Fitting a minibinder to a bacterial nucleotidyltransferase domain

A helix that displays phenylalanine, tyrosine, leucine and methionine among glutamates and an arginine poses a chemical problem: how can a partner cover the greasy side chains without stranding the charged ones away from water? Such a site lies on our target, a bacterial polymerase beta nucleotidyltransferase domain-containing protein. All structures and binding effects here are computed, not measured.

Target sequence: MSAPVTPADTARHLRRRREAAQSEGARRAAQLRARLPGAAARLRDIYGVTGVRLFGSLANGTCRADSDVDLAVTGLDRARYFEALADLMEILGAPVDLIRMEEAPPTLSERIEVEGGAL

Starting binder: MEELEEKLYKKFYKLVKKFIEIIGDDDLEKNIKYFIKVAKRRFGFKDFSDEEIRKMFYEMKKEIQ

Modelled complex:
């Protein structure tokens, strides 16, 4: 008769789940990064955006399978915010957190400027 | 289930309020299609039809005003 589940058995199970999640996150990150140039070009060409920055988990290498794409933009007309957001989500195939730098709180602006990557 | 519905209700309320603040009353109908896409994709309303979300939007707008 086999022994009951032990703490070691539980630890091995959790390790396997973590490794699978990391692999899924890496695949999603590659997929999203492949689409970013097209998204940035659309922001510039259709919406008149003058600066595009990637921040958050995709920028810092902690992207998970369910992570949002965090983008900060300069020059997006406020009235077109929801139009642009919807367009980006279709292009990227992912939820997007879109920040207009003109309206970002100062602490967020500083983090994006320091930690964000220009596209 | 009731707590999940309440959480979705609060998310929808916040999204509607943000949309109205950004777009303004005069441009809501012109932009509602983008609201619907955002609600479906980002906020867990993908199983609702466009018309259902549109009705929910205007009902929520009445509650906000």
């Amino acid at each position: 008769m086999s022994a009951p589940v032990t703490p070691a058995d539980t630890a091995r199970h959790l390790r396997r789940r973590r490794e699978a999640a990391q692999s899924e996150g890496a695949r999603r990150a590659a997929q999203l990064r492949a689409r970013l140039p097209g998204a940035a070009a659309r922001l510039r060409d259709i919406y008149g955006v003058t600066g595009v920055r990637l921040f958050g988990s995709l920028a810092n290498g902690t992207c998970r399978a369910d992570s949002d794409v965090d983008l900060a933009v300069t020059g997006l007309d406020r009235a077109r915010y929801f139009e642009a957001l919807a367009d980006l989500m279709e292009i990227l195939g992912a939820p997007v957190d879109l920040i207009r730098m003109e309206e970002a709180p100062p602490t967020l602006s500083e983090r994006i400027e320091v930690e964000g990557g220009a596209l | 289930m009731e707590e999940l519905e309440e959480k979705l209700y609060k998310k929808f309320y916040k999204l509607v309020k943000k949309f109205i603040e950004i777009i303004g009353d005069d441009d809501l109908e012109k932009n509602i299609k983008y609201f619907i896409k955002v609600a479906k994709r980002r906020f867990g309303f993908k199983d609702f039809s466009d018309e259902e979300i549109r009705k929910m939007f205007y009902e929520m707008k009445k509650e906000i005003q």

The 65-residue binder meets the site with two helices. Substitutions always belong to the binder, and every residue numbered above 65 belongs to the target. Each variant is made from and compared with the running best, initially the starting binder.

Problem. Evaluate the effect on affinity of I23L in helix 1 with Y34I and K37D in helix 2.

Solution. Predicted affinity decreases sharply, and no reliable binding pose emerges. Originally, I23 touches target F82, Y34 covers F82, E83 and A86, and K37 rests on A86. Losing the ring and placing an acid near target E90 could both hurt, but their effects cannot be separated.

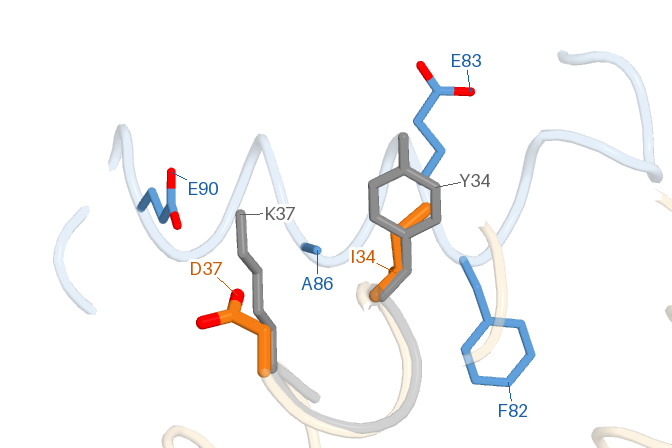
Y34I and K37D overlaid on the earlier pose near target F82, E83, A86 and E90, with old side chains gray, new ones orange and target residues blue. The close-ups each come from a single predicted structure, whose polar contacts are dashed; the text follows the consensus of the predictions, so the two can differ.

Problem. Does R41W, in helix 2, make the binder stickier?

Solution. Yes, it is predicted to be stickier. Arginine lies against target M89 and G93 and hydrogen-bonds to the G93 backbone. Tryptophan gives up that bond but extends the packing to A94, while some helix 1 contacts shift. Its broad ring probably suits this junction of helix and loop. This variant becomes the running best.

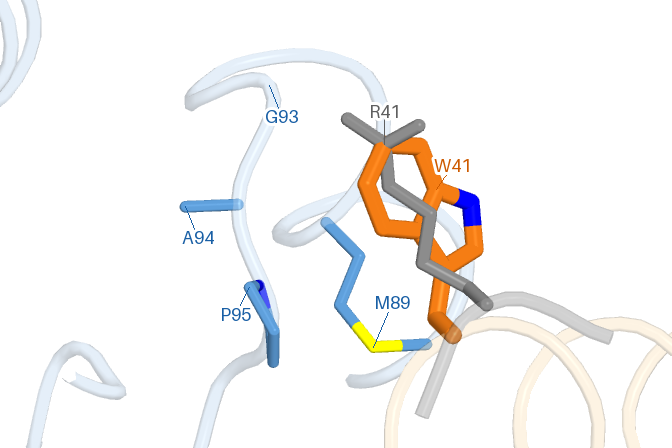
R41W beside target M89, G93, A94 and P95.

Problem. Does W41E strengthen or weaken the complex?

Solution. It greatly weakens the modelled complex. Glutamate still touches target M89 but loses G93 and A94. A small, charged group is presumably a poor cover for the surface beneath the ring. W41 stays.

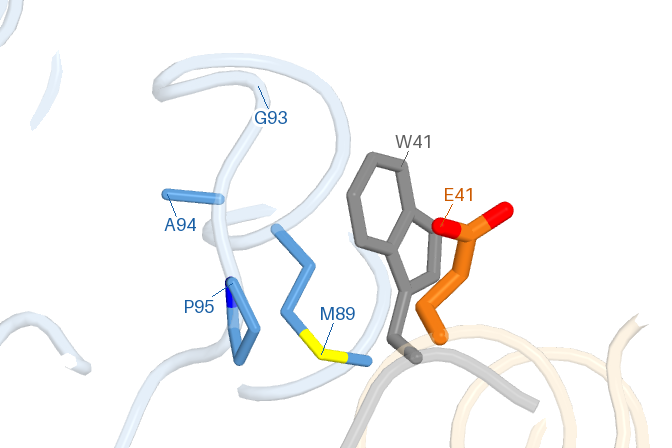
W41E beside target M89, G93, A94 and P95.

Problem. Evaluate the effect on affinity of K37R, V38W and R42H, all in helix 2.

Solution. Computed affinity falls steeply, leaving no trustworthy pose. In the running best, K37 pairs with target E90, V38 nestles against F82, L85 and M89, and R42 hydrogen-bonds to the V96 backbone. Tryptophan may overfill the valine's space, although either other substitution could contribute. None is kept.

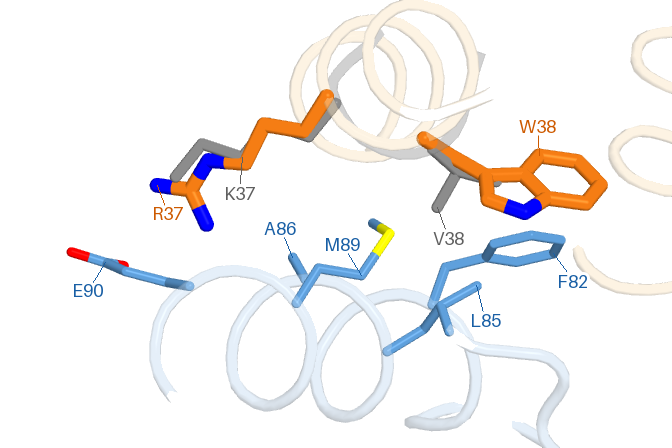
V38W and K37R near target F82, L85, A86, M89 and E90.

Problem. Do Y34R and W41F make the binder stickier?

Solution. No, it is predicted to be far less sticky, and its placement is uncertain. Y34R removes the ring covering target F82, E83 and A86, while W41F shrinks the one on M89, G93 and A94. Reduced nonpolar coverage is a plausible cause. Both substitutions are dropped.

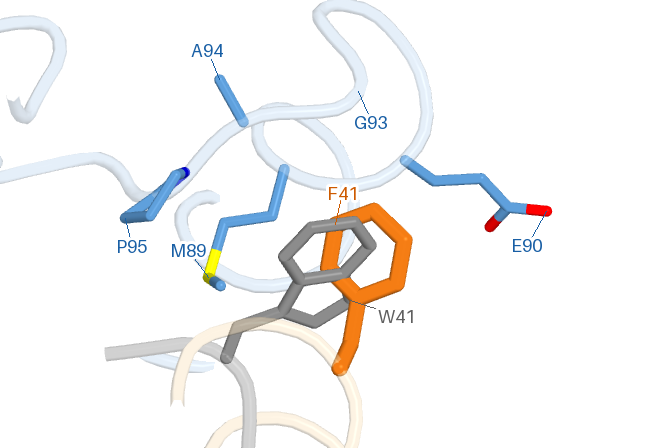
W41F near target M89, E90, G93, A94 and P95.

Problem. Do F19I, Y34N and V38K strengthen or weaken the complex?

Solution. They severely weaken the predicted complex, which has no dependable pose. All three original side chains converge on target F82, with F19 reaching from helix 1. Removing their rings and introducing a charge probably disrupts that hydrophobic cluster. The running best stands.

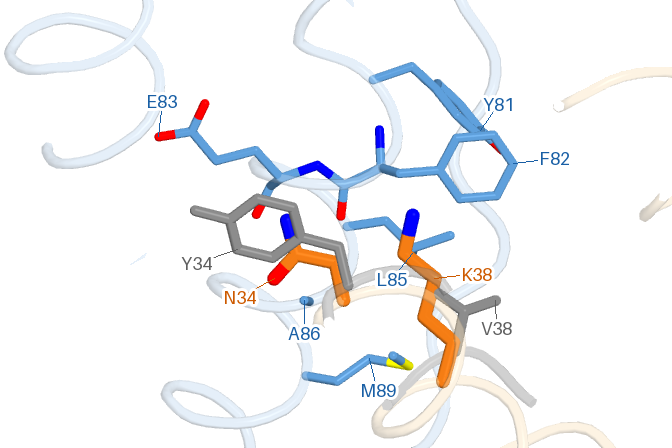
V38K and Y34N overlaid on the earlier pose near target F82, E83, L85, A86 and M89.

Problem. Evaluate the effect of I32L, in helix 2, on affinity.

Solution. There is no discernible effect on predicted affinity. Neither side chain makes lasting contact with the target, and the two are similarly greasy. Helix 1 contacts with target R78, A79 and F82 rearrange without evident benefit. I32 stays.

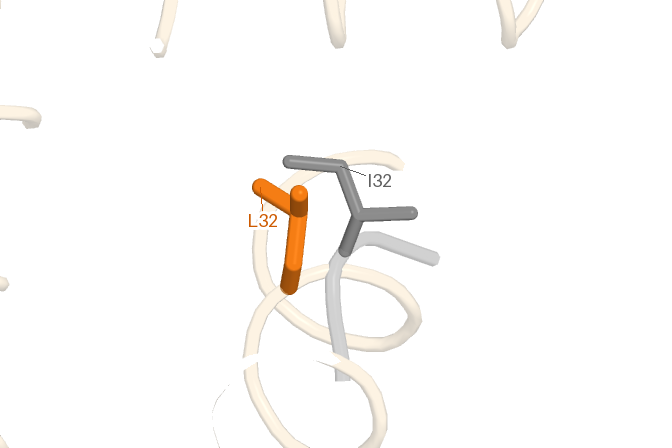
I32L, with no target residue near enough to draw.

Problem. Do E21D and I22V in helix 1, together with Y34K, make the binder stickier?

Solution. No, it is expected to be much less sticky. Aspartate preserves the salt bridge to target R78, but V22 loses the isoleucine's contacts with A79 and Y81. K34 touches only E83, abandoning F82 and A86. The thinner packing seems the likeliest cause, and the variant is set aside.

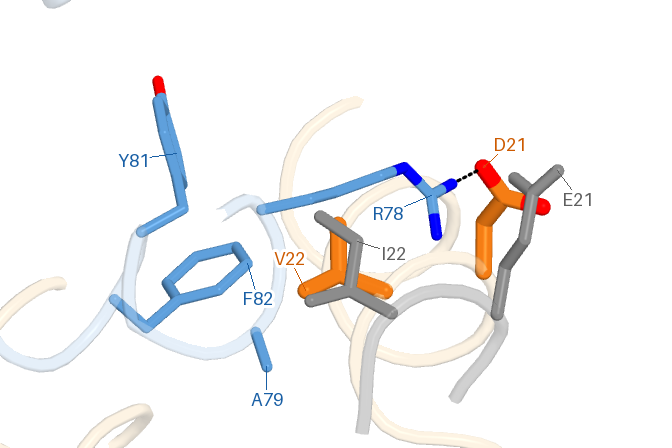
I22V and E21D near target R78, A79, Y81 and F82.

Problem. Does K37N strengthen or weaken the complex?

Solution. It weakens the modelled complex. Both residues rest on target A86, but lysine's salt bridge to E90 becomes a hydrogen bond from a neutral amide. This suggests that positive charge is useful beside that glutamate. K37 is retained.

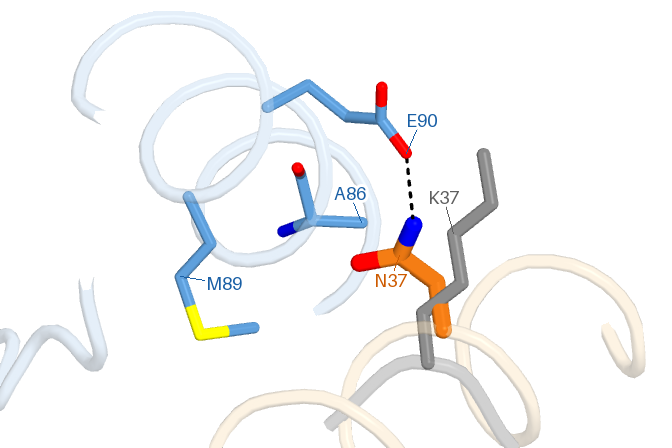
K37N beside target A86, M89 and E90.

Problem. Evaluate the combined effect of F19V, K37R and V38I on affinity.

Solution. Predicted affinity decreases greatly. V19 still touches target F82, but R37 only grazes A86 and E90, losing the salt bridge, and I38 trades F82 for A86. Binder L15 also leaves F82. Preserving charge and greasiness apparently does not suffice when shapes change. Nothing is carried forward.

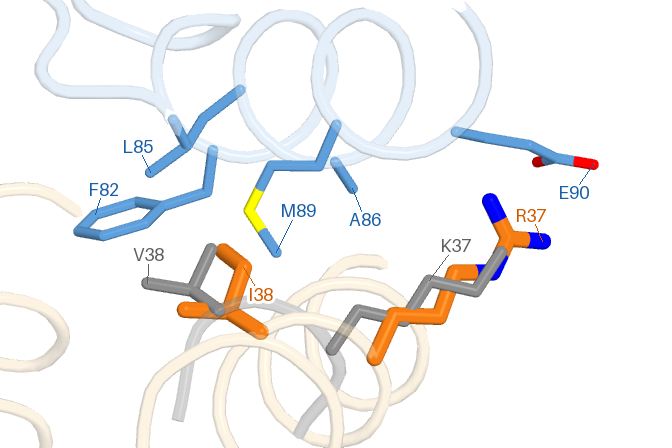
V38I and K37R near target F82, L85, A86, M89 and E90.

Problem. Does K18L, in helix 1, make the binder stickier?

Solution. No, it is predicted to be about equally sticky. Lysine lies against target Y81 and F82, whereas leucine meets only F82. Leucine may simply stand in for the hydrocarbon part of lysine. The running best keeps K18.

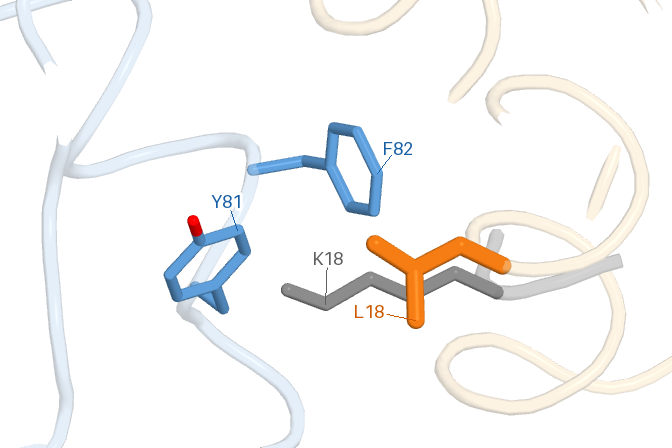
K18L beside target Y81 and F82.

Problem. Do I22Y and R42K strengthen or weaken the complex?

Solution. They strengthen the computed complex. Tyrosine keeps contact with target R78, Y81 and F82, gives up A79, and reaches E103 with a hydrogen bond. K42 preserves arginine's bond to the V96 backbone, adds packing against M89 and V96, and turns a contact with D97 into a salt bridge. Either substitution could supply the gain, and both enter the running best.

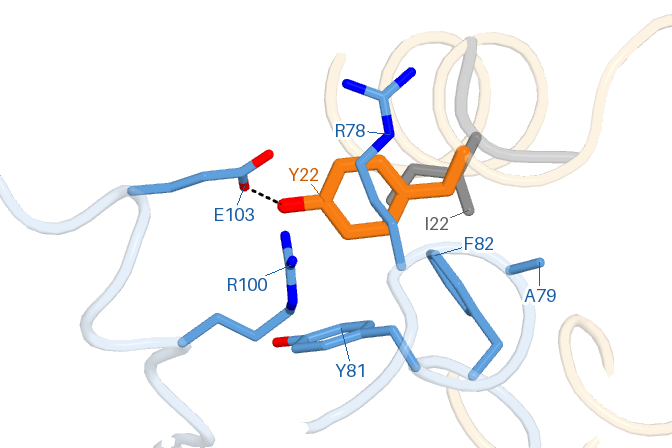
I22Y among target R78, Y81, F82, R100 and E103.

Problem. Evaluate the effect of Y22T, F35Y and V38F on affinity.

Solution. Computed affinity drops sharply, and the binder cannot be placed reliably. Threonine is probably too short to reproduce tyrosine's bond to target E103, and phenylalanine may crowd the space V38 fills among F82, L85, A86 and M89. Binder F35, in helix 2, only brushes F82 beforehand. The blame cannot be assigned, and all three are discarded.

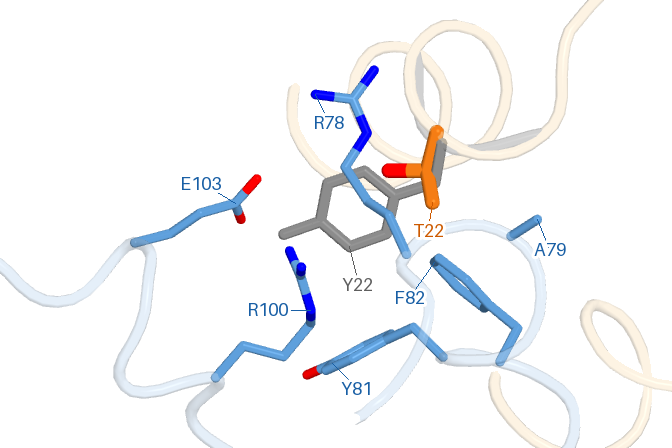
Y22T overlaid on the earlier pose near target R78, Y81, F82, R100 and E103.

Problem. Does F19Q make the binder stickier?

Solution. No, it is predicted to be far less sticky. Glutamine still touches target F82, but a polar amide is probably a poor replacement for an aromatic partner. Binder K18 also loses its hydrogen bond to Y81. A contact can survive while its chemistry worsens, and F19 stays.

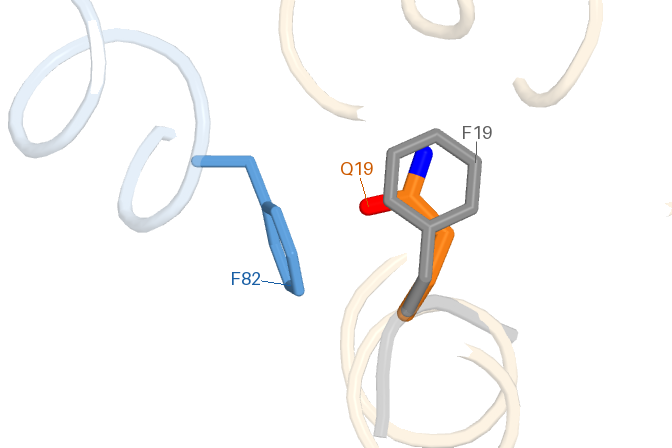
F19Q beside target F82.

Problem. With Y22 and K42 now present, does K18L strengthen or weaken the complex?

Solution. It is predicted to do neither. Leucine keeps target F82 but loses lysine's packing and hydrogen bond with Y81. Those interactions seem dispensable, or else leucine compensates for them. The running best is unchanged.

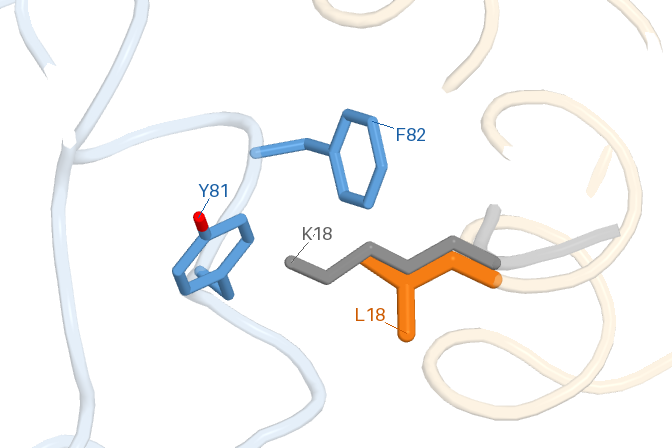
K18L beside target Y81 and F82.

Problem. Evaluate the effect on affinity of K18L combined with L8Q in helix 1 and F48K in a loop.

Solution. Predicted affinity increases. L18 again keeps only target F82, and positions 8 and 48 have no persistent target contact before or after. Binder Y22 leaves F82 and gains packing and a hydrogen bond with R100. Since K18L alone makes no clear difference, the gain presumably involves at least one of the other substitutions, but the contacts do not reveal how. All three join the running best.

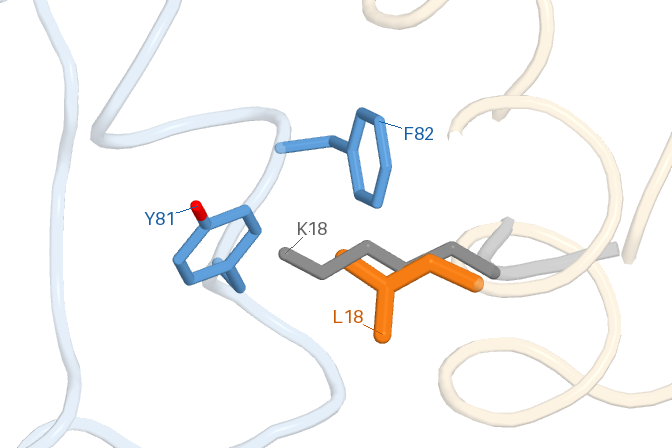
K18L beside target Y81 and F82.

Problem. Do E21L and Y22F make the binder stickier?

Solution. No, its modelled stickiness is about the same. L21 merely skims target R78, losing the salt bridge. F22 lacks tyrosine's hydrogen bonds to R100 and E103 but lies against both, as well as R78 and Y81. The ring may therefore matter more than its hydroxyl, although the substitutions could offset each other. Neither is adopted.

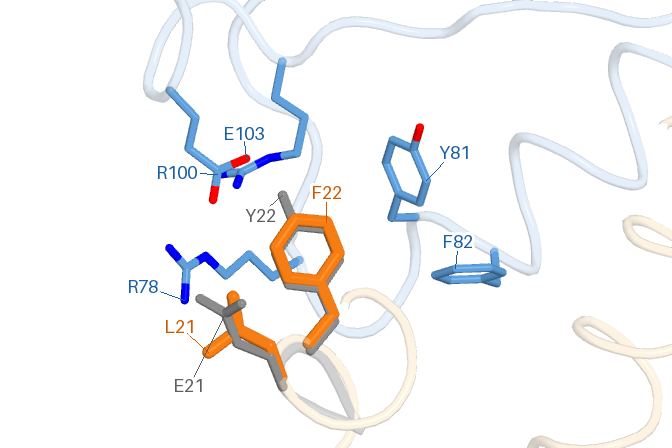
Y22F and E21L near target R78, Y81, F82, R100 and E103.

Problem. Does V38F alone strengthen or weaken the complex?

Solution. It greatly weakens the predicted complex. Phenylalanine keeps target F82 and L85 but loses A86 and M89, while binder Y22 loses R100 and W41 loses E90. A larger residue making poorer contact suggests that it wedges the surfaces out of register. V38 stays.

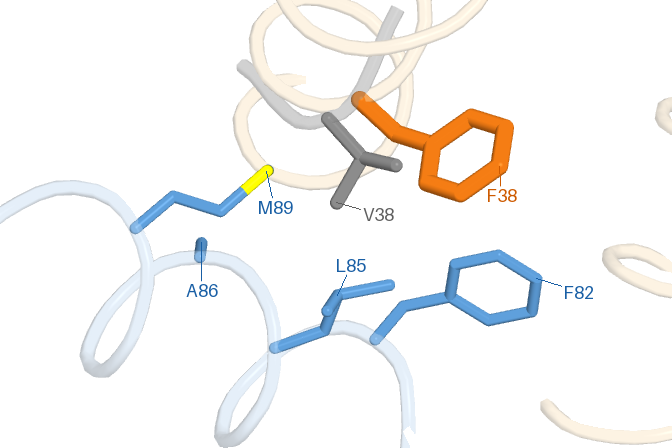
V38F among target F82, L85, A86 and M89.

Problem. Evaluate the effect on affinity of E21K with E5T, in a loop near the binder's N terminus.

Solution. Computed affinity shows no discernible change. Position 5 has no lasting target contact either way. At position 21, the salt bridge to target R78 gives way to a backbone hydrogen bond, so the charge pair appears to contribute little. The running best stands.

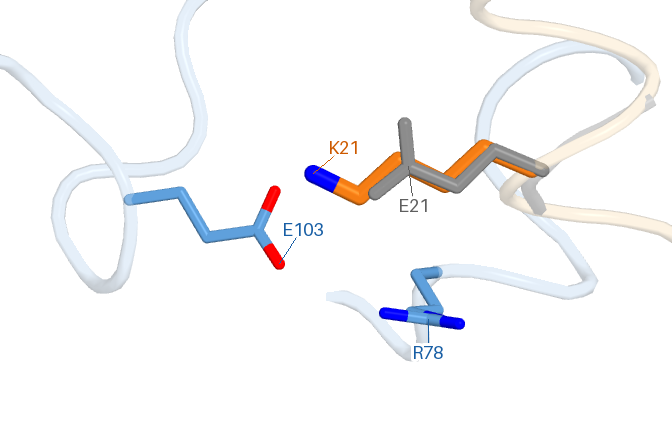
E21K near target R78 and E103.

The overall best design carries L8Q, K18L, I22Y, R41W, R42K and F48K. It is predicted to bind far better than the starting binder, with a confidently modelled interface.

Final binder: MEELEEKQYKKFYKLVKLFIEYIGDDDLEKNIKYFIKVAKWKFGFKDKSDEEIRKMFYEMKKEIQ

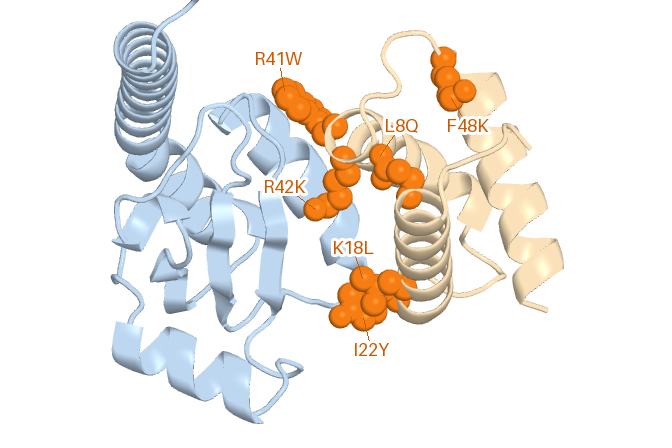
The whole final complex, with the target pale blue, the binder pale orange and side chains that differ from the start as orange spheres.

The predictions favor a close hydrophobic fit around target F82, supplied by binder L15, L18, F19, Y34 and V38. Single substitutions support phenylalanine at 19 and compact valine at 38. Tyrosine at 34 also looks valuable, although it is only ever replaced alongside other residues. At 41, they favor a broad tryptophan over target M89, G93 and A94.

Around that center, the favored design has an aromatic ring at 22 reaching target Y81 and R100, and a lysine at 42 meeting the V96 backbone and D97, though their benefits are not separated. Lysine is preferred to asparagine at 37, near target E90, even though its salt bridge is absent from the final model. Positions 18 and 21 appear more forgiving. The predictions argue against a polar amide at 19, a bulky ring at 38 and an acid at 41.